A minibinder against a Corynebacterium HNH domain-containing protein

An arginine on a target loop is the most distinctive residue of this site, with aromatic, acidic and basic binder side chains all gathered around it. The target is an HNH domain-containing protein from Corynebacterium, and the binder is a helical minibinder of 85 residues.

Target sequence: MGRRKKMPVEVARVVGDRAAGRCEAMVFPVCTGGAEQLHHRKYRSRGGEHTVTNLVFICKACHDWAHAHPKESAEIGLSVHTWQEPGEVPVAYRGRPAVLDDAGGVTYSIMEG

Starting binder: NLTIEDLINMTVEEFVRFLEENGTKEAERIAEEAKKNGDTEMQRLLEHVIGKIQKFAGEKDLRALYREAAYYFLYVARKIRKKRQ

This is the structural model for those sequences.
Amino acid sequence: MGRRKKMPVEVARVVGDRAAGRCEAMVFPVCTGGAEQLHHRKYRSRGGEHTVTNLVFICKACHDWAHAHPKESAEIGLSVHTWQEPGEVPVAYRGRPAVLDDAGGVTYSIMEG
Amino acid sequence: NLTIEDLINMTVEEFVRFLEENGTKEAERIAEEAKKNGDTEMQRLLEHVIGKIQKFAGEKDLRALYREAAYYFLYVARKIRKKRQ
Repeated sequence: MGRRKKMPVEVARVVGDRAAGRCEAMVFPVCTGGAEQLHHRKYRSRGGEHTVTNLVFICKACHDWAHAHPKESAEIGLSVHTWQEPGEVPVAYRGRPAVLDDAGGVTYSIMEG
Repeated sequence: NLTIEDLINMTVEEFVRFLEENGTKEAERIAEEAKKNGDTEMQRLLEHVIGKIQKFAGEKDLRALYREAAYYFLYVARKIRKKRQ
């Protein structure tokens, strides 16, 4: 029952604003560049919620790649395990390891360089 | 003449300046030279990055786009280099 909730309009807006029309994953070599589909990092079937930290707005190619490559997706944080909190797991965010927050913020690794 | 190895060894800010000064045409030349030298994986990466720049160059702040492209290129290039070791 609760797992069939609609995507909150405000969550979709914040994620859309964060993405600014560009794929947030940018998986090489498959990425086509545009933000096309909302991807749940923790899958709905595993308790994933419609939250800003659990969602990335990615191209269809990156979305298909993430589903087809579960090990690699977990390694770069495009998928997260049942016991993980999405806001605590780094994601390779457009080529930079980053942690997402509920306000649409992106905090990058300090080892940039 | 800059090479693809020169690009990989840049900082993000150096790469952004390179793009601001040369656009994507010089990057295309560098990718072609990498192809001629047999470095097809790095050539394909650079071409992929060039394509993203060209796709979005008319739609947003160009410097922000260049910075994003630089971070992406360097991250992936360093992963490729690490796998070769």

All structures and binding changes here are computed predictions, not laboratory measurements.

That arginine is target R22. At the start, binder F56 and K60 lie against it, and binder E68 forms salt bridges to both it and target R94. The binder's fourth helix runs along the target loop carrying M26, F28 and C31, while its fifth brings Y71, Y72 and Y75 to the target stretch from R94 to P97. Each mutant is made from the running best and compared with it.

With the starting design as the baseline, H to Y at position 48 lowers predicted affinity for the target. The histidine, on the fourth helix, rests against target F28 and C31. The mutant has no reliable bound arrangement, so I can only infer that tyrosine's hydroxyl or extra length is hard to accommodate. Histidine stays.

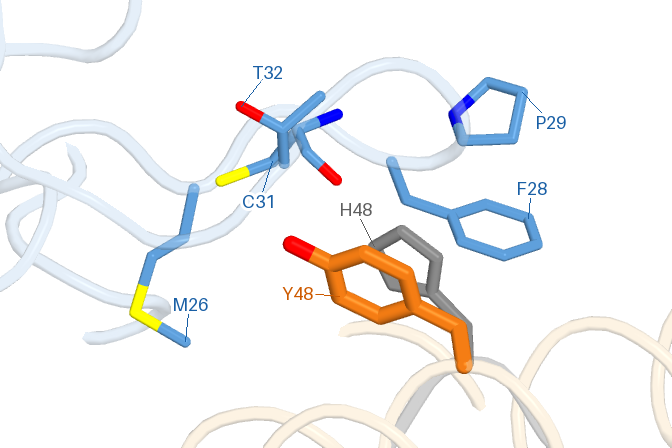
H to Y at position 48, overlaid on the earlier pose, with the old side chain gray, the new one orange and target residues, including F28 and C31, blue. These views use one predicted model apiece and draw its polar contacts as dashes; only those that persist from model to model count as bonds in the text.

Following F to Y at position 56, the binder is expected to bind far less tightly. F56, also on the fourth helix, lies against target R22 and G33, and the mutant cannot be placed with confidence. Only a hydroxyl has been added, which suggests a close fit with no room or partner for it.

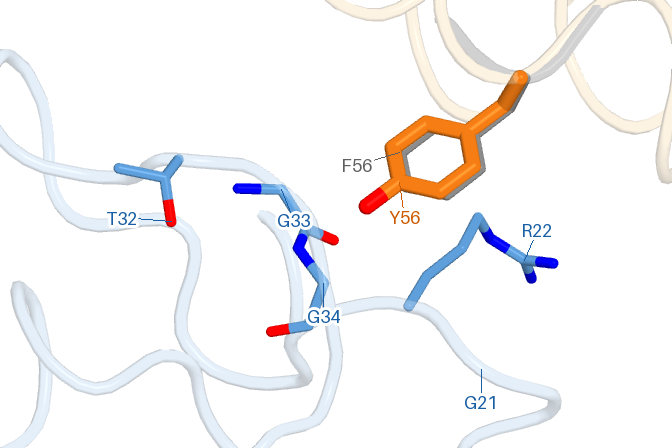
F to Y at position 56, overlaid near target R22 and G33.

With Y to W at position 72 in place, the binder appears to underperform the running best in predicted binding. The tyrosine hydrogen-bonds to the backbone of target M26 and nestles among M26, R94 and G95. The mutant's position is uncertain, but a broader ring without the hydroxyl probably cannot reproduce that geometry.

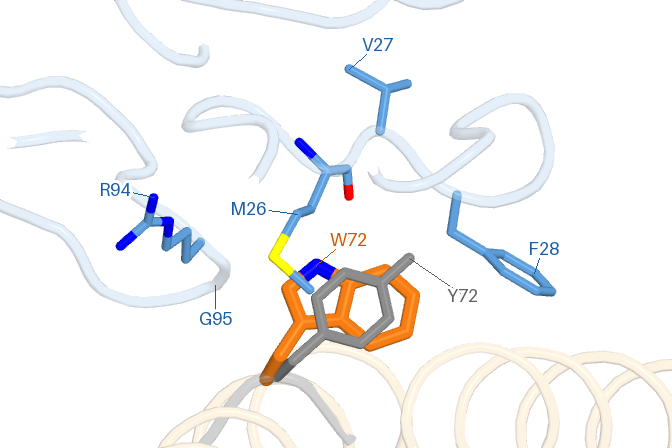
Y to W at position 72, overlaid near target M26, R94 and G95.

The mutant with E to Y at position 68 is computed to be strongly affinity-reducing. Glutamate pairs with target R22 and R94, and with tyrosine no convincing complex emerges. An aromatic ring can stack on arginine, but it does not offset the positive charge, which is likely what matters here.

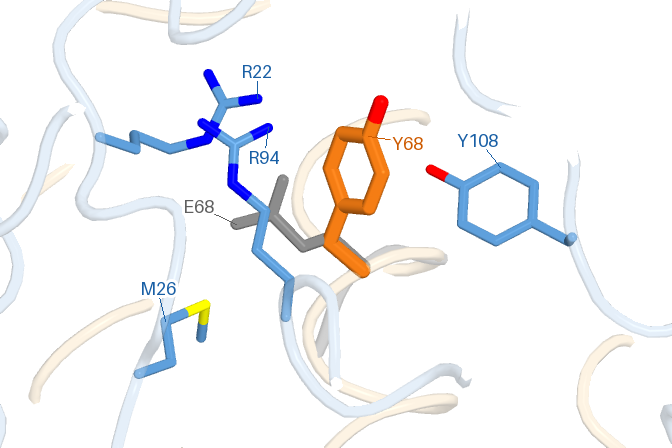
E to Y at position 68, overlaid near target R22 and R94.

Here's what K to R at position 52 is predicted to do: it raises affinity. The lysine, on the fourth helix, touches target M26 and C31. Arginine lies against R22 and M26 and hydrogen-bonds to the backbone of C23 and G33. Nearby, binder E59 gains a salt bridge with target R22, while binder K60 loses its like-charge contact there. The new arginine is itself close to target R22 and R94, so these gains apparently outweigh the repulsion. This mutant becomes the running best.

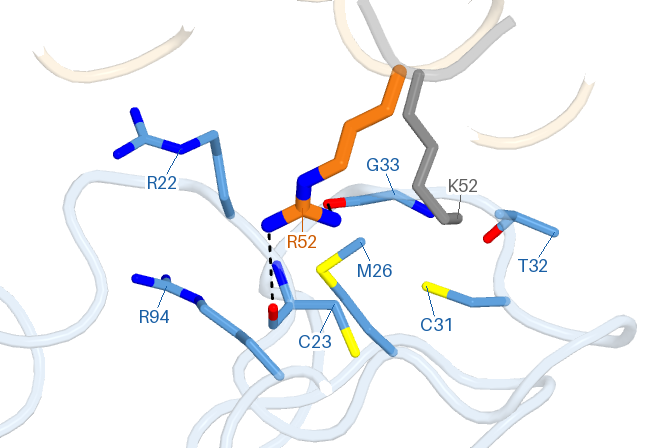
K to R at position 52, with target R22, C23, M26, G33 and R94.

H to Q at position 48 is worth a look, because it severely impairs modelled binding. The histidine ring meets target F28 and C31, whereas the glutamine mutant has no dependable placement. Glutamine can mimic some of histidine's hydrogen bonding but not its flat ring, so I suspect this patch values the ring.

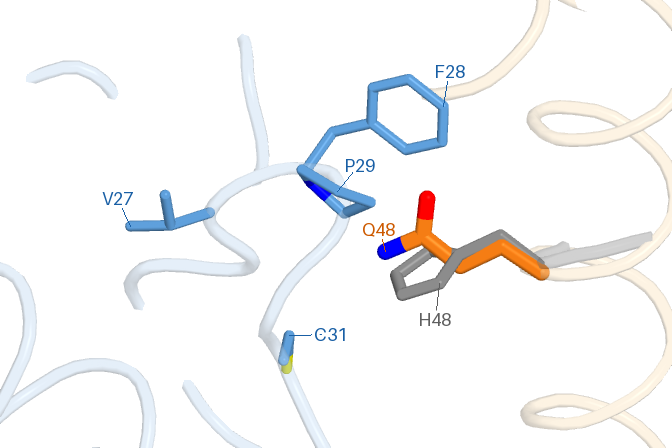
H to Q at position 48, overlaid near target F28, P29 and C31.

Against the running best, T to V at position 24 keeps predicted affinity near baseline. This position is on the binder's third helix, and neither side chain makes a lasting contact with the target. Threonine is retained.

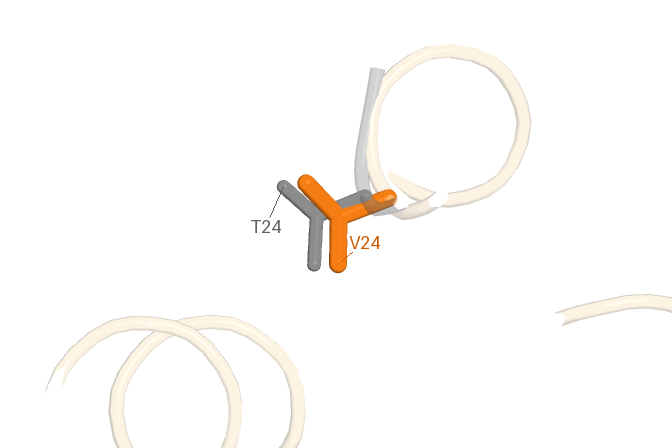
T to V at position 24, with no target residue close enough to draw.

Following Y to R at position 75, the binder is expected to hold the target less tightly. Tyrosine spreads across target G95, R96 and P97, while arginine reaches only R96. Binder Y72 gains a hydrogen bond to the backbone of target F28, but binder E68 loses its packing against target R22. Trading a broad ring for a positive charge beside another arginine plausibly explains the loss. Tyrosine stays.

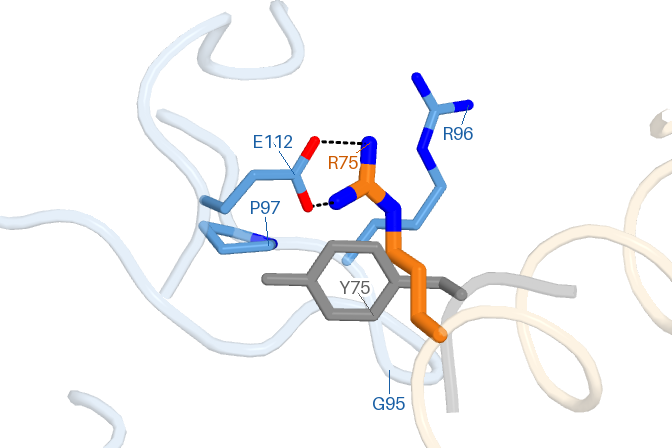
Y to R at position 75, with target G95, R96 and P97.

With E to N at position 41 in place, the binder appears to roughly match the running best in computed affinity. Both side chains only graze target F28 from the fourth helix, so the charge seems to matter little. The mutation is not kept.

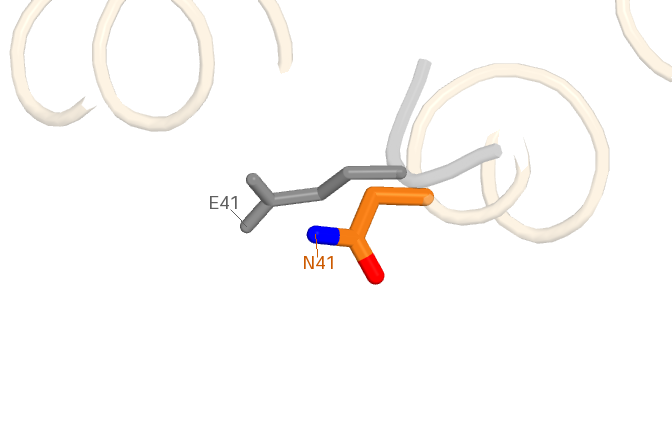
E to N at position 41, with no target residue close enough to draw.

The mutant with E to W at position 68 falls in the strongly affinity-reducing class, by prediction. Tryptophan cannot form glutamate's salt bridges to target R22 and R94, and the complex is left ill defined. A larger aromatic surface seems no substitute for the carboxylate.

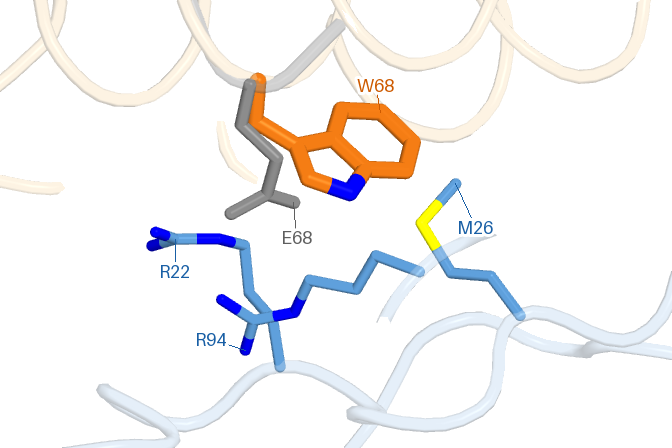
E to W at position 68, overlaid near target R22, M26 and R94.

As for E to L at position 68, it lowers predicted affinity sharply. Again the partner for target R22 and R94 is gone, and no trustworthy complex results. Since leucine is much smaller than the aromatics, lost charge is a better common explanation than crowding. Glutamate stays.

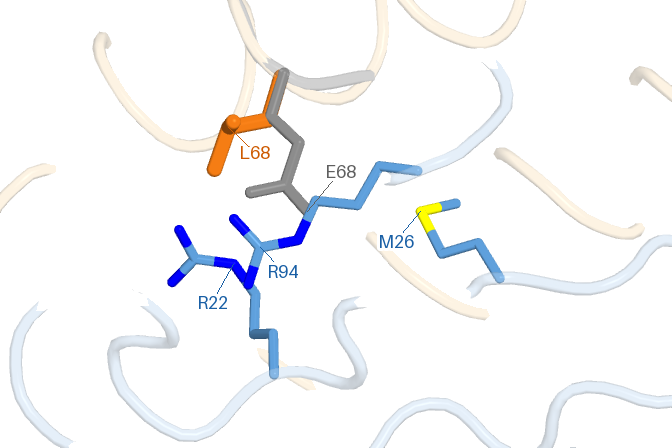
E to L at position 68, overlaid near target R22, M26 and R94.

A to S at position 77 deserves a look, because it improves modelled binding. Neither residue at this fifth-helix position touches the target consistently, so the contacts do not explain the gain. Serine joins R52 in the running best.

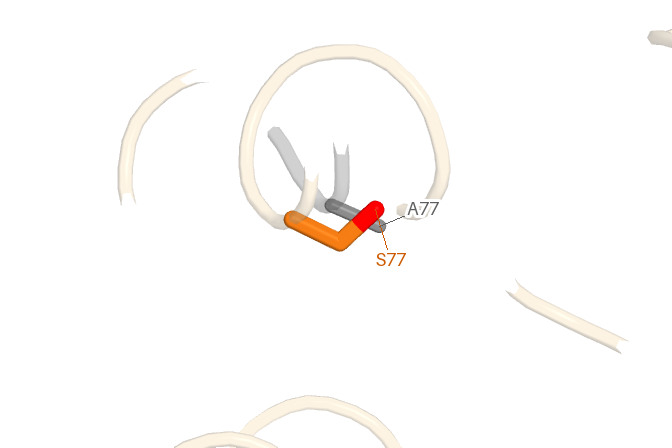
A to S at position 77, with no target residue close enough to draw.

Taking that design as the baseline, R to M at position 44 raises predicted affinity. The arginine, on the fourth helix, only brushes target F28. Methionine lightly touches both F28 and P29, and binder V76 comes back against F28. An uncharged, flexible side chain may better suit this nonpolar edge, though the direct contact is slight. The mutation is carried forward.

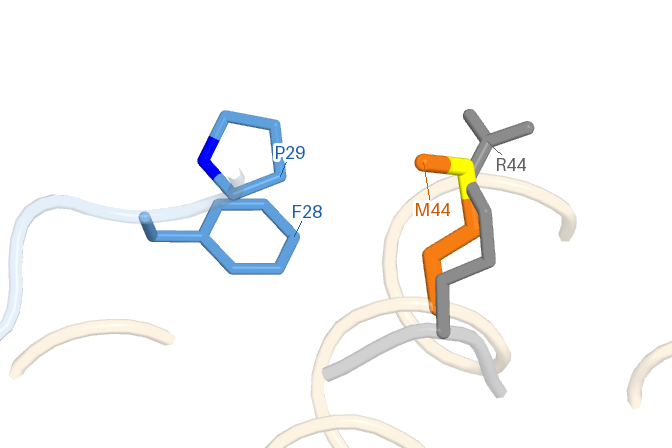
R to M at position 44, with target F28 and P29.

Following H to Q at position 48 in this newer background, the binder is expected to bind far less tightly. Histidine by now contacts target F28, P29 and C31, and glutamine again leaves the binder without a settled placement. S77 and M44 apparently do not make the ring dispensable.

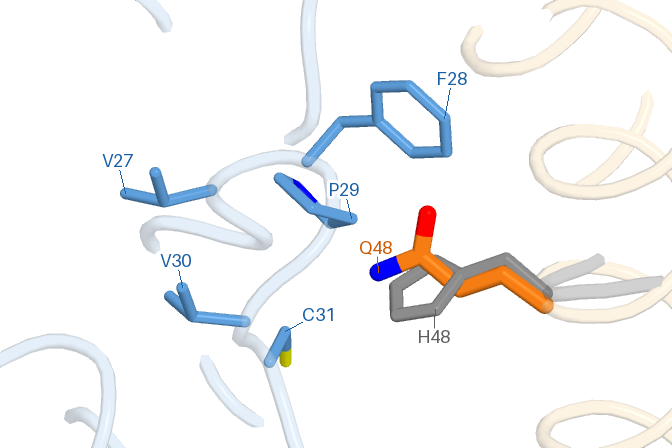
H to Q at position 48, overlaid near target F28, P29, V30 and C31.

With H to F at position 48 in place, the binder is predicted to outbind the running best. Phenylalanine keeps the contacts with target F28, P29 and C31 and adds M26. There are costs: binder R52 and K55 lose their hydrogen bonds to the backbone of target G33 and T32, respectively, and binder V76 leaves target F28. Better nonpolar packing seems to outweigh them. Together, the variants suggest that this patch prefers a ring without a projecting hydroxyl, although tyrosine was tried in an earlier background. Phenylalanine is kept.

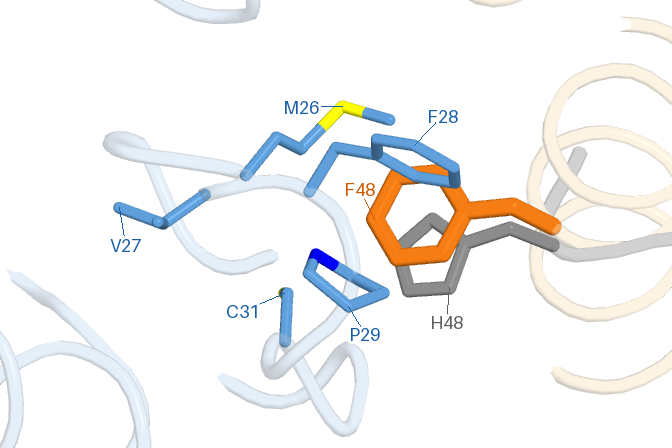
H to F at position 48, with target M26, F28, P29 and C31.

The mutant with R to S at position 52 is modelled as strongly affinity-reducing. Arginine lies against target R22 and M26 and bonds to the C23 backbone, whereas serine scarcely reaches M26. Binder K55 regains its hydrogen bond to target T32, but binder F48, K55 and E68 lose packing against target M26, G33 and R22, respectively. The long side chain probably helps seat its neighbours too, so the loss spreads. Arginine stays.

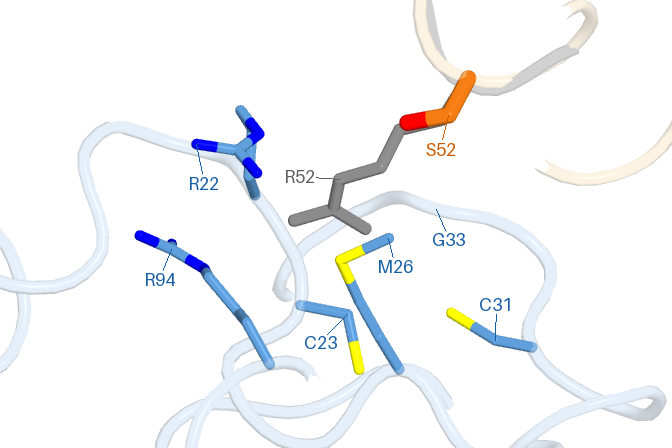
R to S at position 52, with target R22, C23 and M26.

The best design overall combines R to M at position 44, H to F at position 48, K to R at position 52 and A to S at position 77. It is predicted to bind far better than the start, with a confidently modelled interface.

Final binder: NLTIEDLINMTVEEFVRFLEENGTKEAERIAEEAKKNGDTEMQMLLEFVIGRIQKFAGEKDLRALYREAAYYFLYVSRKIRKKRQ

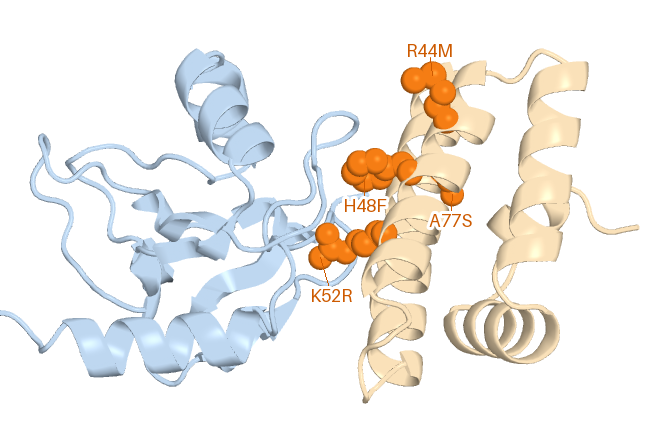
The final complex, with the target pale blue, the binder pale orange and side chains that differ from the start as orange spheres.

The predictions favor a binder that meets target R22 and R94 with negative charge: glutamate at position 68, supported by E59 beside R22. Along the target loop from M26 to C31 they favor nonpolar packing, with phenylalanine at binder position 48, and M44 and L45 against target F28. Position 52 does best with arginine, which can reach the target backbone despite the positive charges nearby. Phenylalanine at 56 covers target R22 and G33, tyrosine at 72 bonds to the M26 backbone, and tyrosine at 75 lies across G95 to P97. Serine at 77 is favored for reasons that remain unclear.

The same predictions argue against replacing the acid at 68 with a hydrophobic or aromatic residue, adding a ring hydroxyl at 48 or 56, giving up the ring at 48 or 75, enlarging 72 to tryptophan, or shortening 52 to serine.